Nanobody changes at the surface of a bacterial dTDP-4-dehydrorhamnose 3,5-epimerase

An arginine stands out on a short helix near the C-terminus of the target, bacterial dTDP-4-dehydrorhamnose 3,5-epimerase. It lies within a largely acidic site that also includes a histidine and an exposed leucine. The binder is a nanobody of 116 residues. All structures and outcomes here are computed, so the effects are plausible predictions that no experiment has checked.

Target sequence: MNVRKTAIEGVLVFEPKVYPDVRGRFYEGWRANAYQEAGILDAFVQDNLSISKKNVLRGLHVHHRQGQMVSIIEGQVLDVVVDVRPHSPTFRQHLCFELSSDTPQQIYMPPGYAHGFYVRSEQAILHYKATRYYDPSEEEGIAWNDPTLAIAWPTGAPILSERDQGFLPLNA

Starting nanobody: QVQLQESGGGLVQAGGSLRLSCVASGRPLSTLINVWFRQAPGKERKFVAAIRGSRTAYAESVKGRFTISRDNAKNTVHLQMNSLKPEDTAVYYCHSQPIRGPAEYWGKGTQVTVSS

Modelled complex:
């Protein structure tokens, strides 16, 4: 398991070792001590799956009390994490990850960061582990196309839920 | 727990104006994100405009022609539609959502028809 820090404090990337053979490949999808040694002390208590078709964009969603570990089981997505903490030195900065089932990665974000993704493949299956049970009163939205964030999404016309379309930009 | 009722739709000639209203009960609109959507015949429902506090956003196709506003005393959101085009013909829906959580509230819609 390779672990690396990112330009946004608290956002970590985990890269499991992949073992290929003539049948395909094997890797550890979860290894609790790797995360604990990297400083993630909260237990992960809920696993979620999203199954999305091409051109879908989900986000941006903020969970104020829940950390998340995001990985891709199938397909290809552009995954985005935004620092929306008002007093952070990286406030309004974002990171983009090209997640593919061919090159497994796990992206950890603490509570209070914004997350979204865009589906490049015909289908994508995202798996994410949460450090707290889902609480709708703790989830907030930020516009996917916020001009201040200037996230370079692959299209200006993605497929969004009506709820996600109604989010407003983050501004100060 | 939130009920929304649209009014102000109708038939108007191209270049004309209409003002839509959405009256809410059950909760102050000032605590919600308020959105107008529209649905043309045979098409998907599309975003038009949103308001939260003093912050607004508009679909590119209506920017400069439509204005969303809120009257807190009447618990009402308005959509002022100027320079109307036949392409603006649709059922217009009032939508509200809390700042947090997945809840969504919808009105029944009001028809706007723009003749050439």
């Amino acid at each position: 398991m390779n672990v690396r820090k990112t330009a946004i404090e608290g956002v970590l990337v985990f890269e499991p070792k992949v073992y290929p053979d003539v049948r395909g490949r094997f890797y550890e999808g979860w290894r609790a001590n790797a995360y604990q040694e990297a400083g993630i002390l909260d237990a992960f208590v809920q696993d979620n799956l999203s199954i999305s078709k091409k051109n879908v964009l989900r986000g941006l969603h903020v969970h104020h009390r829940q950390g998340q570990m995001v990985s891709i089981i199938e397909g290809q997505v552009l995954d985005v994490v935004v620092d929306v903490r008002p007093h952070s030195p990286t406030f309004r900065q974002h990171l983009c990850f090209e997640l593919s089932s061919d090159t497994p990665q796990q992206i950890y974000m603490p509570p209070g960061y914004a997350h979204g993704f865009y589906v490049r493949s015909e289908q994508a299956i995202l798996h994410y582990k949460a450090t707290r049970y889902y609480d709708p009163s703790e989830e907030e939205g930020i516009a996917w196309n916020d001009p201040t964030l200037a996230i370079a999404w692959p299209t200006g016309a993605p497929i969004l839920s009506e709820r996600d379309q109604g989010f407003l930009p983050l501004n100060a | 727990q939130v009920q929304l009722q649209e009014s102000g739709g109708g038939l108007v000639q191209a270049g004309g104006s209409l003002r839509l209203s959405c009256v809410a009960s059950g909760r102050p609109l000032s605590t919600l994100i308020n959105v107008w959507f529209r649905q043309a015949p045979g098409k998907e429902r599309k975003f038009v405009a949103a308001i939260r506090g003093s912050r607004t956003a508009y679909a590119e196709s209506v920017k400069g022609r439509f204005t969303i506003s809120r009257d807190n005393a009447k618990n009402t959101v308005h959509l002022q539609m100027n320079s109307l085009k036949p392409e603006d013909t649709a059922v217009y829906y009032c939508h509200s959502q809390p700042i947090r959580g997945p809840a969504e509230y919808w009105g029944k819609g009001t028809q706007v028809t723009v003749s050439s």

Numbering is sequential along each chain and follows no antibody scheme. Each mutant is made from the running best and compared with it. The starting nanobody has no reliably modelled position on the target.

The double change I99P and G101L, in CDR3, comes out behind in the prediction. Neither parent nor mutant has a dependable pose, so contacts cannot explain the result, and neither change can be blamed alone. The starting design remains the running best.

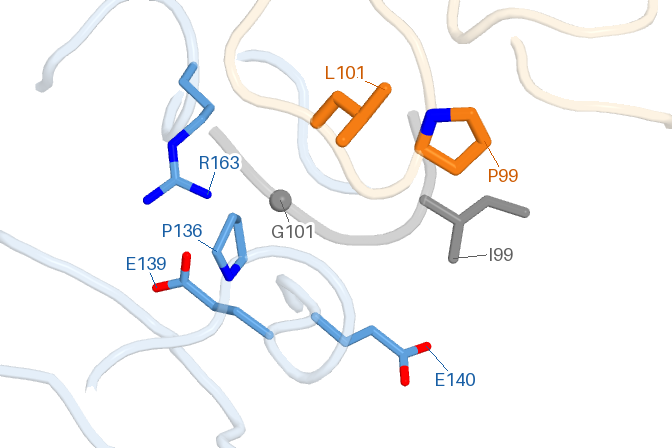
G101L and I99P near target P136, E139, E140 and R163, with old side chains gray, new ones orange and target residues blue. Only one of the repeated predictions is pictured each time, with dashes for its possible hydrogen bonds; the discussion ignores those that don't recur across predictions.

T56F, in CDR2, is expected to give a stronger binder and becomes the running best. The nanobody now settles into a defined pose, with F56 just grazing target L168. An aromatic ring suits a leucine neighbor, although so light a touch may not be the whole explanation.

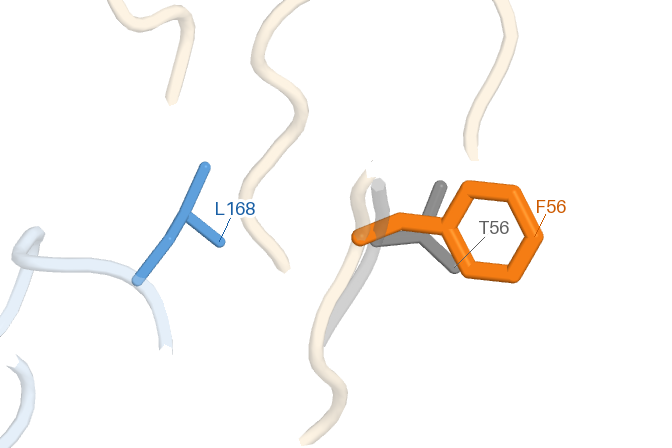
T56F with target L168.

With V35S, in CDR1, the modelled interaction gets weaker, and the change is dropped. V35 rests against target G166, whereas the serine mutant has no reliable pose. Glycine leaves its backbone exposed, and valine probably covers that surface better than a smaller, polar side chain can.

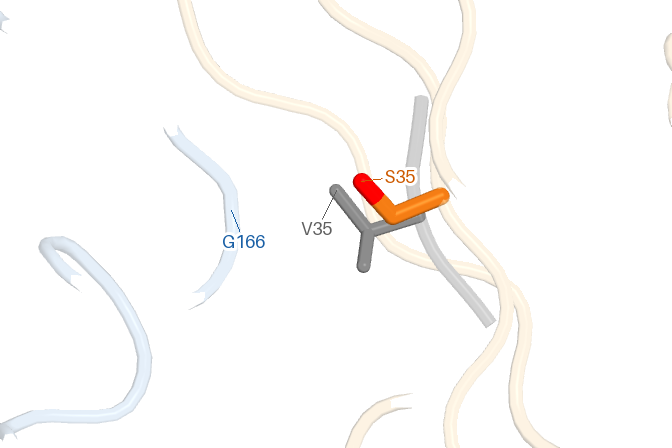
V35S with target G166.

The G101P mutant, changed in CDR3, falls far behind in the prediction and is discarded. The backbone of G101 hydrogen-bonds to the backbones of target P136 and E139, and also to target R163. Proline has no amide hydrogen to donate and restricts the shape of the loop, which likely explains why the pose becomes uncertain.

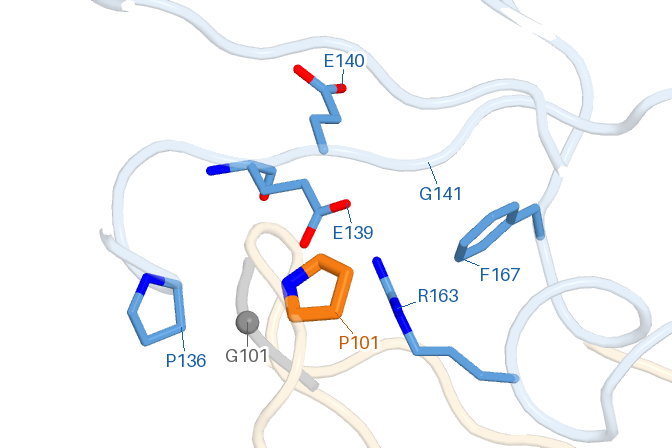
G101P among target P136, E139, E140, G141, R163 and F167.

Q97N, also in CDR3, is expected to make a much weaker binder and is not kept. Q97 lies against target R163 and hydrogen-bonds to its backbone, while the mutant cannot be placed with confidence. Asparagine offers the same amide on a side chain one carbon shorter, suggesting that reach matters here.

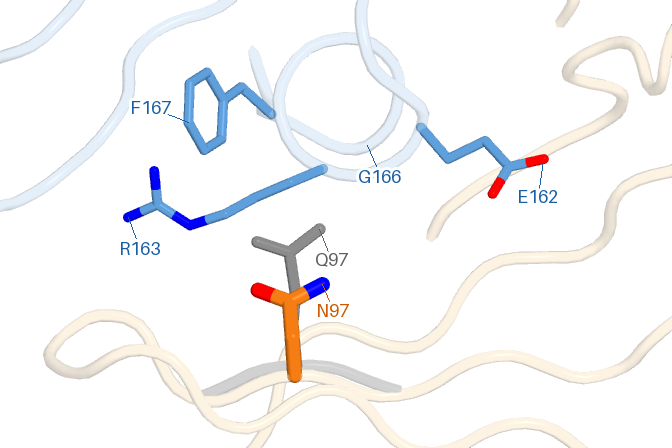
Q97N, laid onto the earlier design's pose, with target E162, R163, G166 and F167.

G53D, in CDR2, comes out ahead in the prediction and is carried forward. Neither glycine nor aspartate keeps a steady contact with the target, so the contacts do not account for the gain.

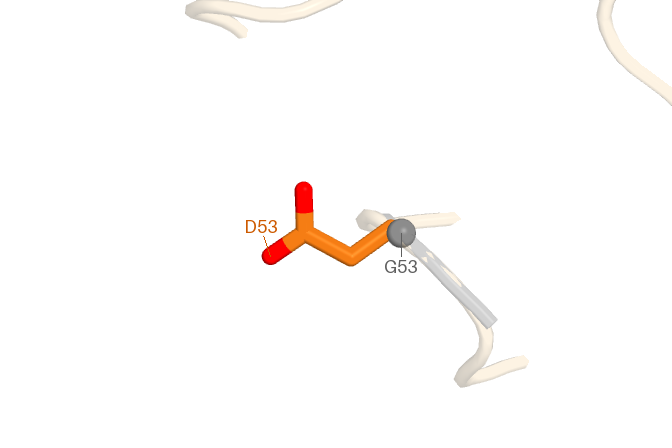
G53D, with no target residue close enough to be drawn.

For I99S, in CDR3, the modelled interaction gets much weaker, so isoleucine stays. I99 leans on target E140, and with serine the pose is no longer dependable. Glutamate has a nonpolar stem beneath its charged tip, and a bulky hydrocarbon side chain can plausibly cover it where serine cannot.

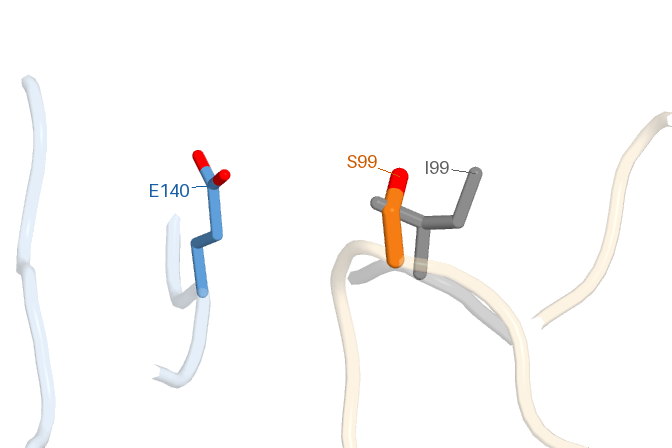
I99S with target E140.

The CDR3 mutant E104Q is expected to be a stronger binder and takes over as the running best. E104 touches target R163 and hydrogen-bonds to its backbone, but also brings a negative charge close to target E162. Q104 still lies against R163, without the hydrogen bond. Relief of charge repulsion appears to outweigh the lost bond.

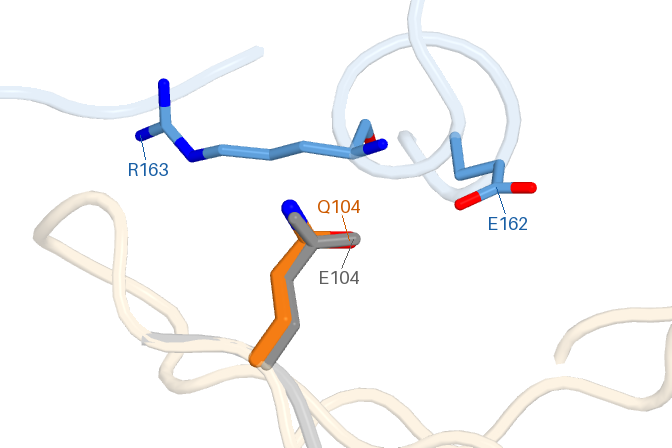
E104Q with target E162 and R163.

Combining V35I in CDR1 with I99T in CDR3 puts the mutant far behind in the prediction, and both are dropped. In the running best, V35 lightly touches target G166 and I99 sits against target E140; the mutant has no trustworthy pose. Threonine may be too small and polar, as serine seems to be, but isoleucine could also crowd G166. The two effects cannot be separated.

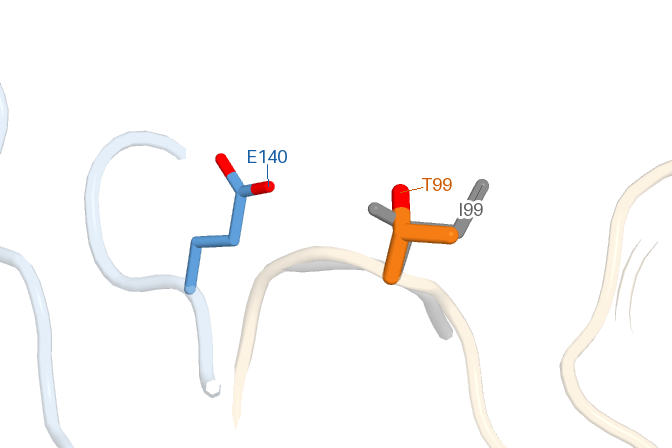
I99T with target E140.

With I33N, in CDR1, the modelled interaction gets stronger, and this mutant becomes the running best. I33 only brushes target G166 and L168. N33 hydrogen-bonds to the backbone of G166 and fits against L168, while the nanobody's Q97 gains contact with G166. The amide seems to give the exposed backbone a polar partner that isoleucine cannot supply.

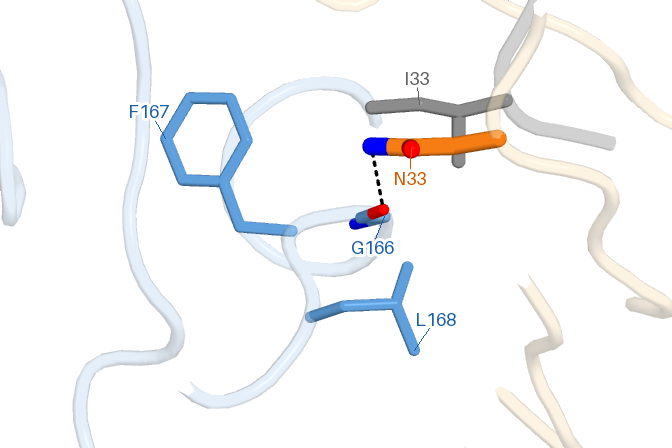
I33N with target G166, F167 and L168.

H95T, at the base of CDR3, is expected to give a weaker binder and is set aside. H95 makes only glancing contact with target E162, and threonine makes no steady contact at all. Elsewhere in the nanobody, R100 gains a hydrogen bond to the backbone of target S137, but N33 loses its bond to target G166 and Q104 loses contact with target R163. Histidine may therefore help hold its neighbors in position.

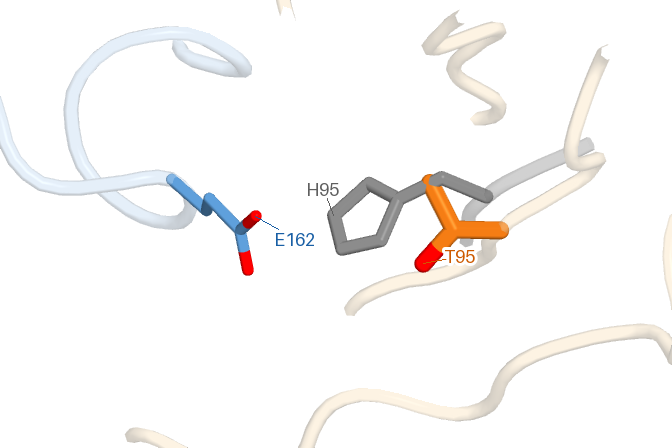
H95T with target E162.

N33S, in CDR1, comes out behind in the prediction, so asparagine is retained. Serine loses the hydrogen bond to the backbone of target G166 and only skims G166 and L168. Taken with the isoleucine result, this suggests that the position needs both a hydrogen-bonding group and enough length to deliver it.

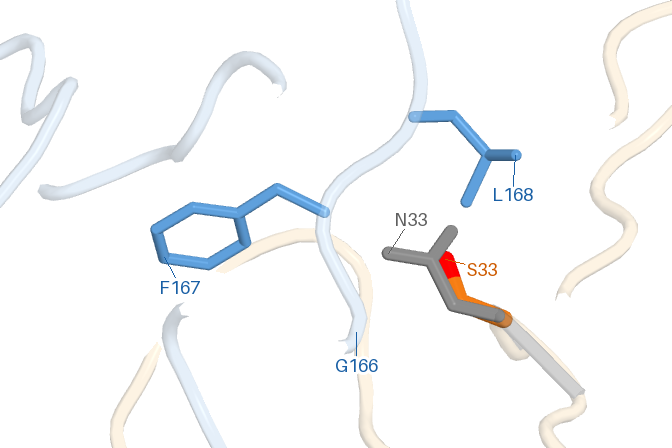
N33S with target G166, F167 and L168.

When L29I in CDR1 is paired with P102N in CDR3, the modelled interaction gets stronger, and both are carried forward. Position 29 has no lasting target contact with either side chain. P102 touches target P136, and N102 keeps that contact while also reaching target R163. The wider contact is a possible reason for the gain, but neither change is tested alone.

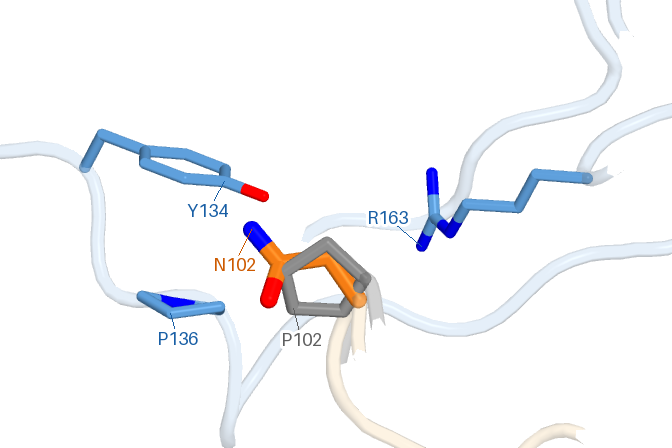
P102N with target Y134, P136 and R163.

A103Q, in CDR3, comes out about level in the prediction and is not adopted. Neither side chain engages the target steadily, which is consistent with a position that has room for a larger residue but offers it no partner.

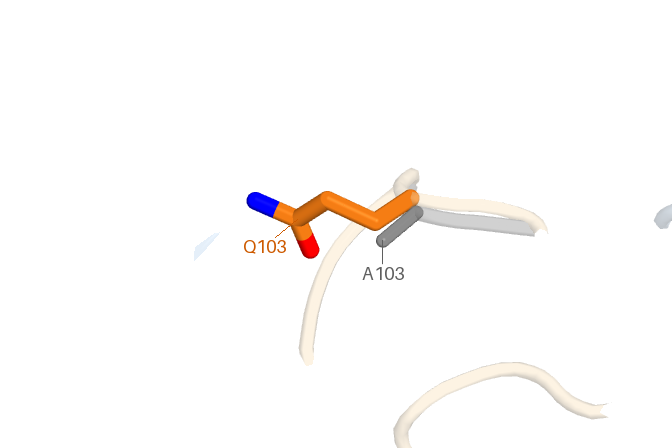
A103Q, with no target residue near enough to be drawn.

R100M, in CDR3, leaves the modelled interaction essentially unchanged, and the running best keeps its arginine. R100 forms salt bridges with target E138 and E140, hydrogen-bonds to target H64, and lies against H64, S137 and E139. Methionine gives up the polar bonds but rests against H64, E138 and E140. A long, flexible side chain may matter more than charge here, perhaps because exposed salt bridges gain little over contact with water.

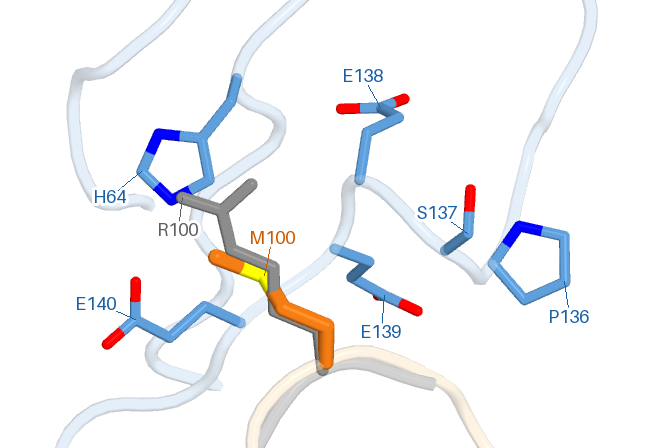
R100M among target H64, P136, S137, E138, E139 and E140.

The best design overall carries L29I, I33N, G53D, T56F, P102N and E104Q. It has a confidently modelled interface and is expected to be a much stronger binder than the starting nanobody.

Final nanobody: QVQLQESGGGLVQAGGSLRLSCVASGRPISTLNNVWFRQAPGKERKFVAAIRDSRFAYAESVKGRFTISRDNAKNTVHLQMNSLKPEDTAVYYCHSQPIRGNAQYWGKGTQVTVSS

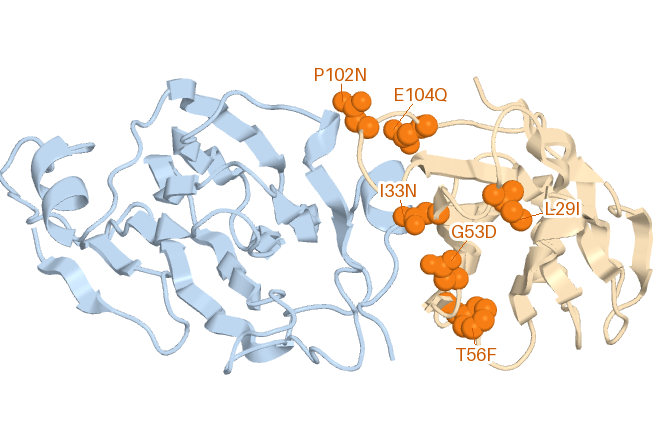
The whole final complex, with the target pale blue, the binder pale orange and side chains that differ from the start as orange spheres.

The predictions favor a binder whose CDR3 bridges the target's P136 to E140 stretch and the helix bearing R163. On the nanobody, this calls for glycine at 101 to make backbone hydrogen bonds, glutamine at 97 to reach the backbone of target R163, and a bulky nonpolar residue such as isoleucine at 99 against target E140. Position 100 accepts a long side chain, either arginine or methionine. Neutral glutamine is preferred at 104 and histidine at 95, while asparagine at 102 is supported only together with L29I.

Around target G166 and L168, the predictions favor asparagine at 33 for the exposed backbone and valine at 35 for close nonpolar contact. Phenylalanine at 56 and aspartate at 53 also help, for less clear reasons. Several unvaried nanobody residues complete the modelled interface: A50, R52 and R55 meet target L168, with R55 also reaching P169 and N171. In the framework, F37, F47 and W106 cover target E162 and Q165, and R45 forms a salt bridge with E162.

The predictions argue against proline at 101, a negative charge close to target E162, and shorter side chains at 33, 35, 95, 97 or 99.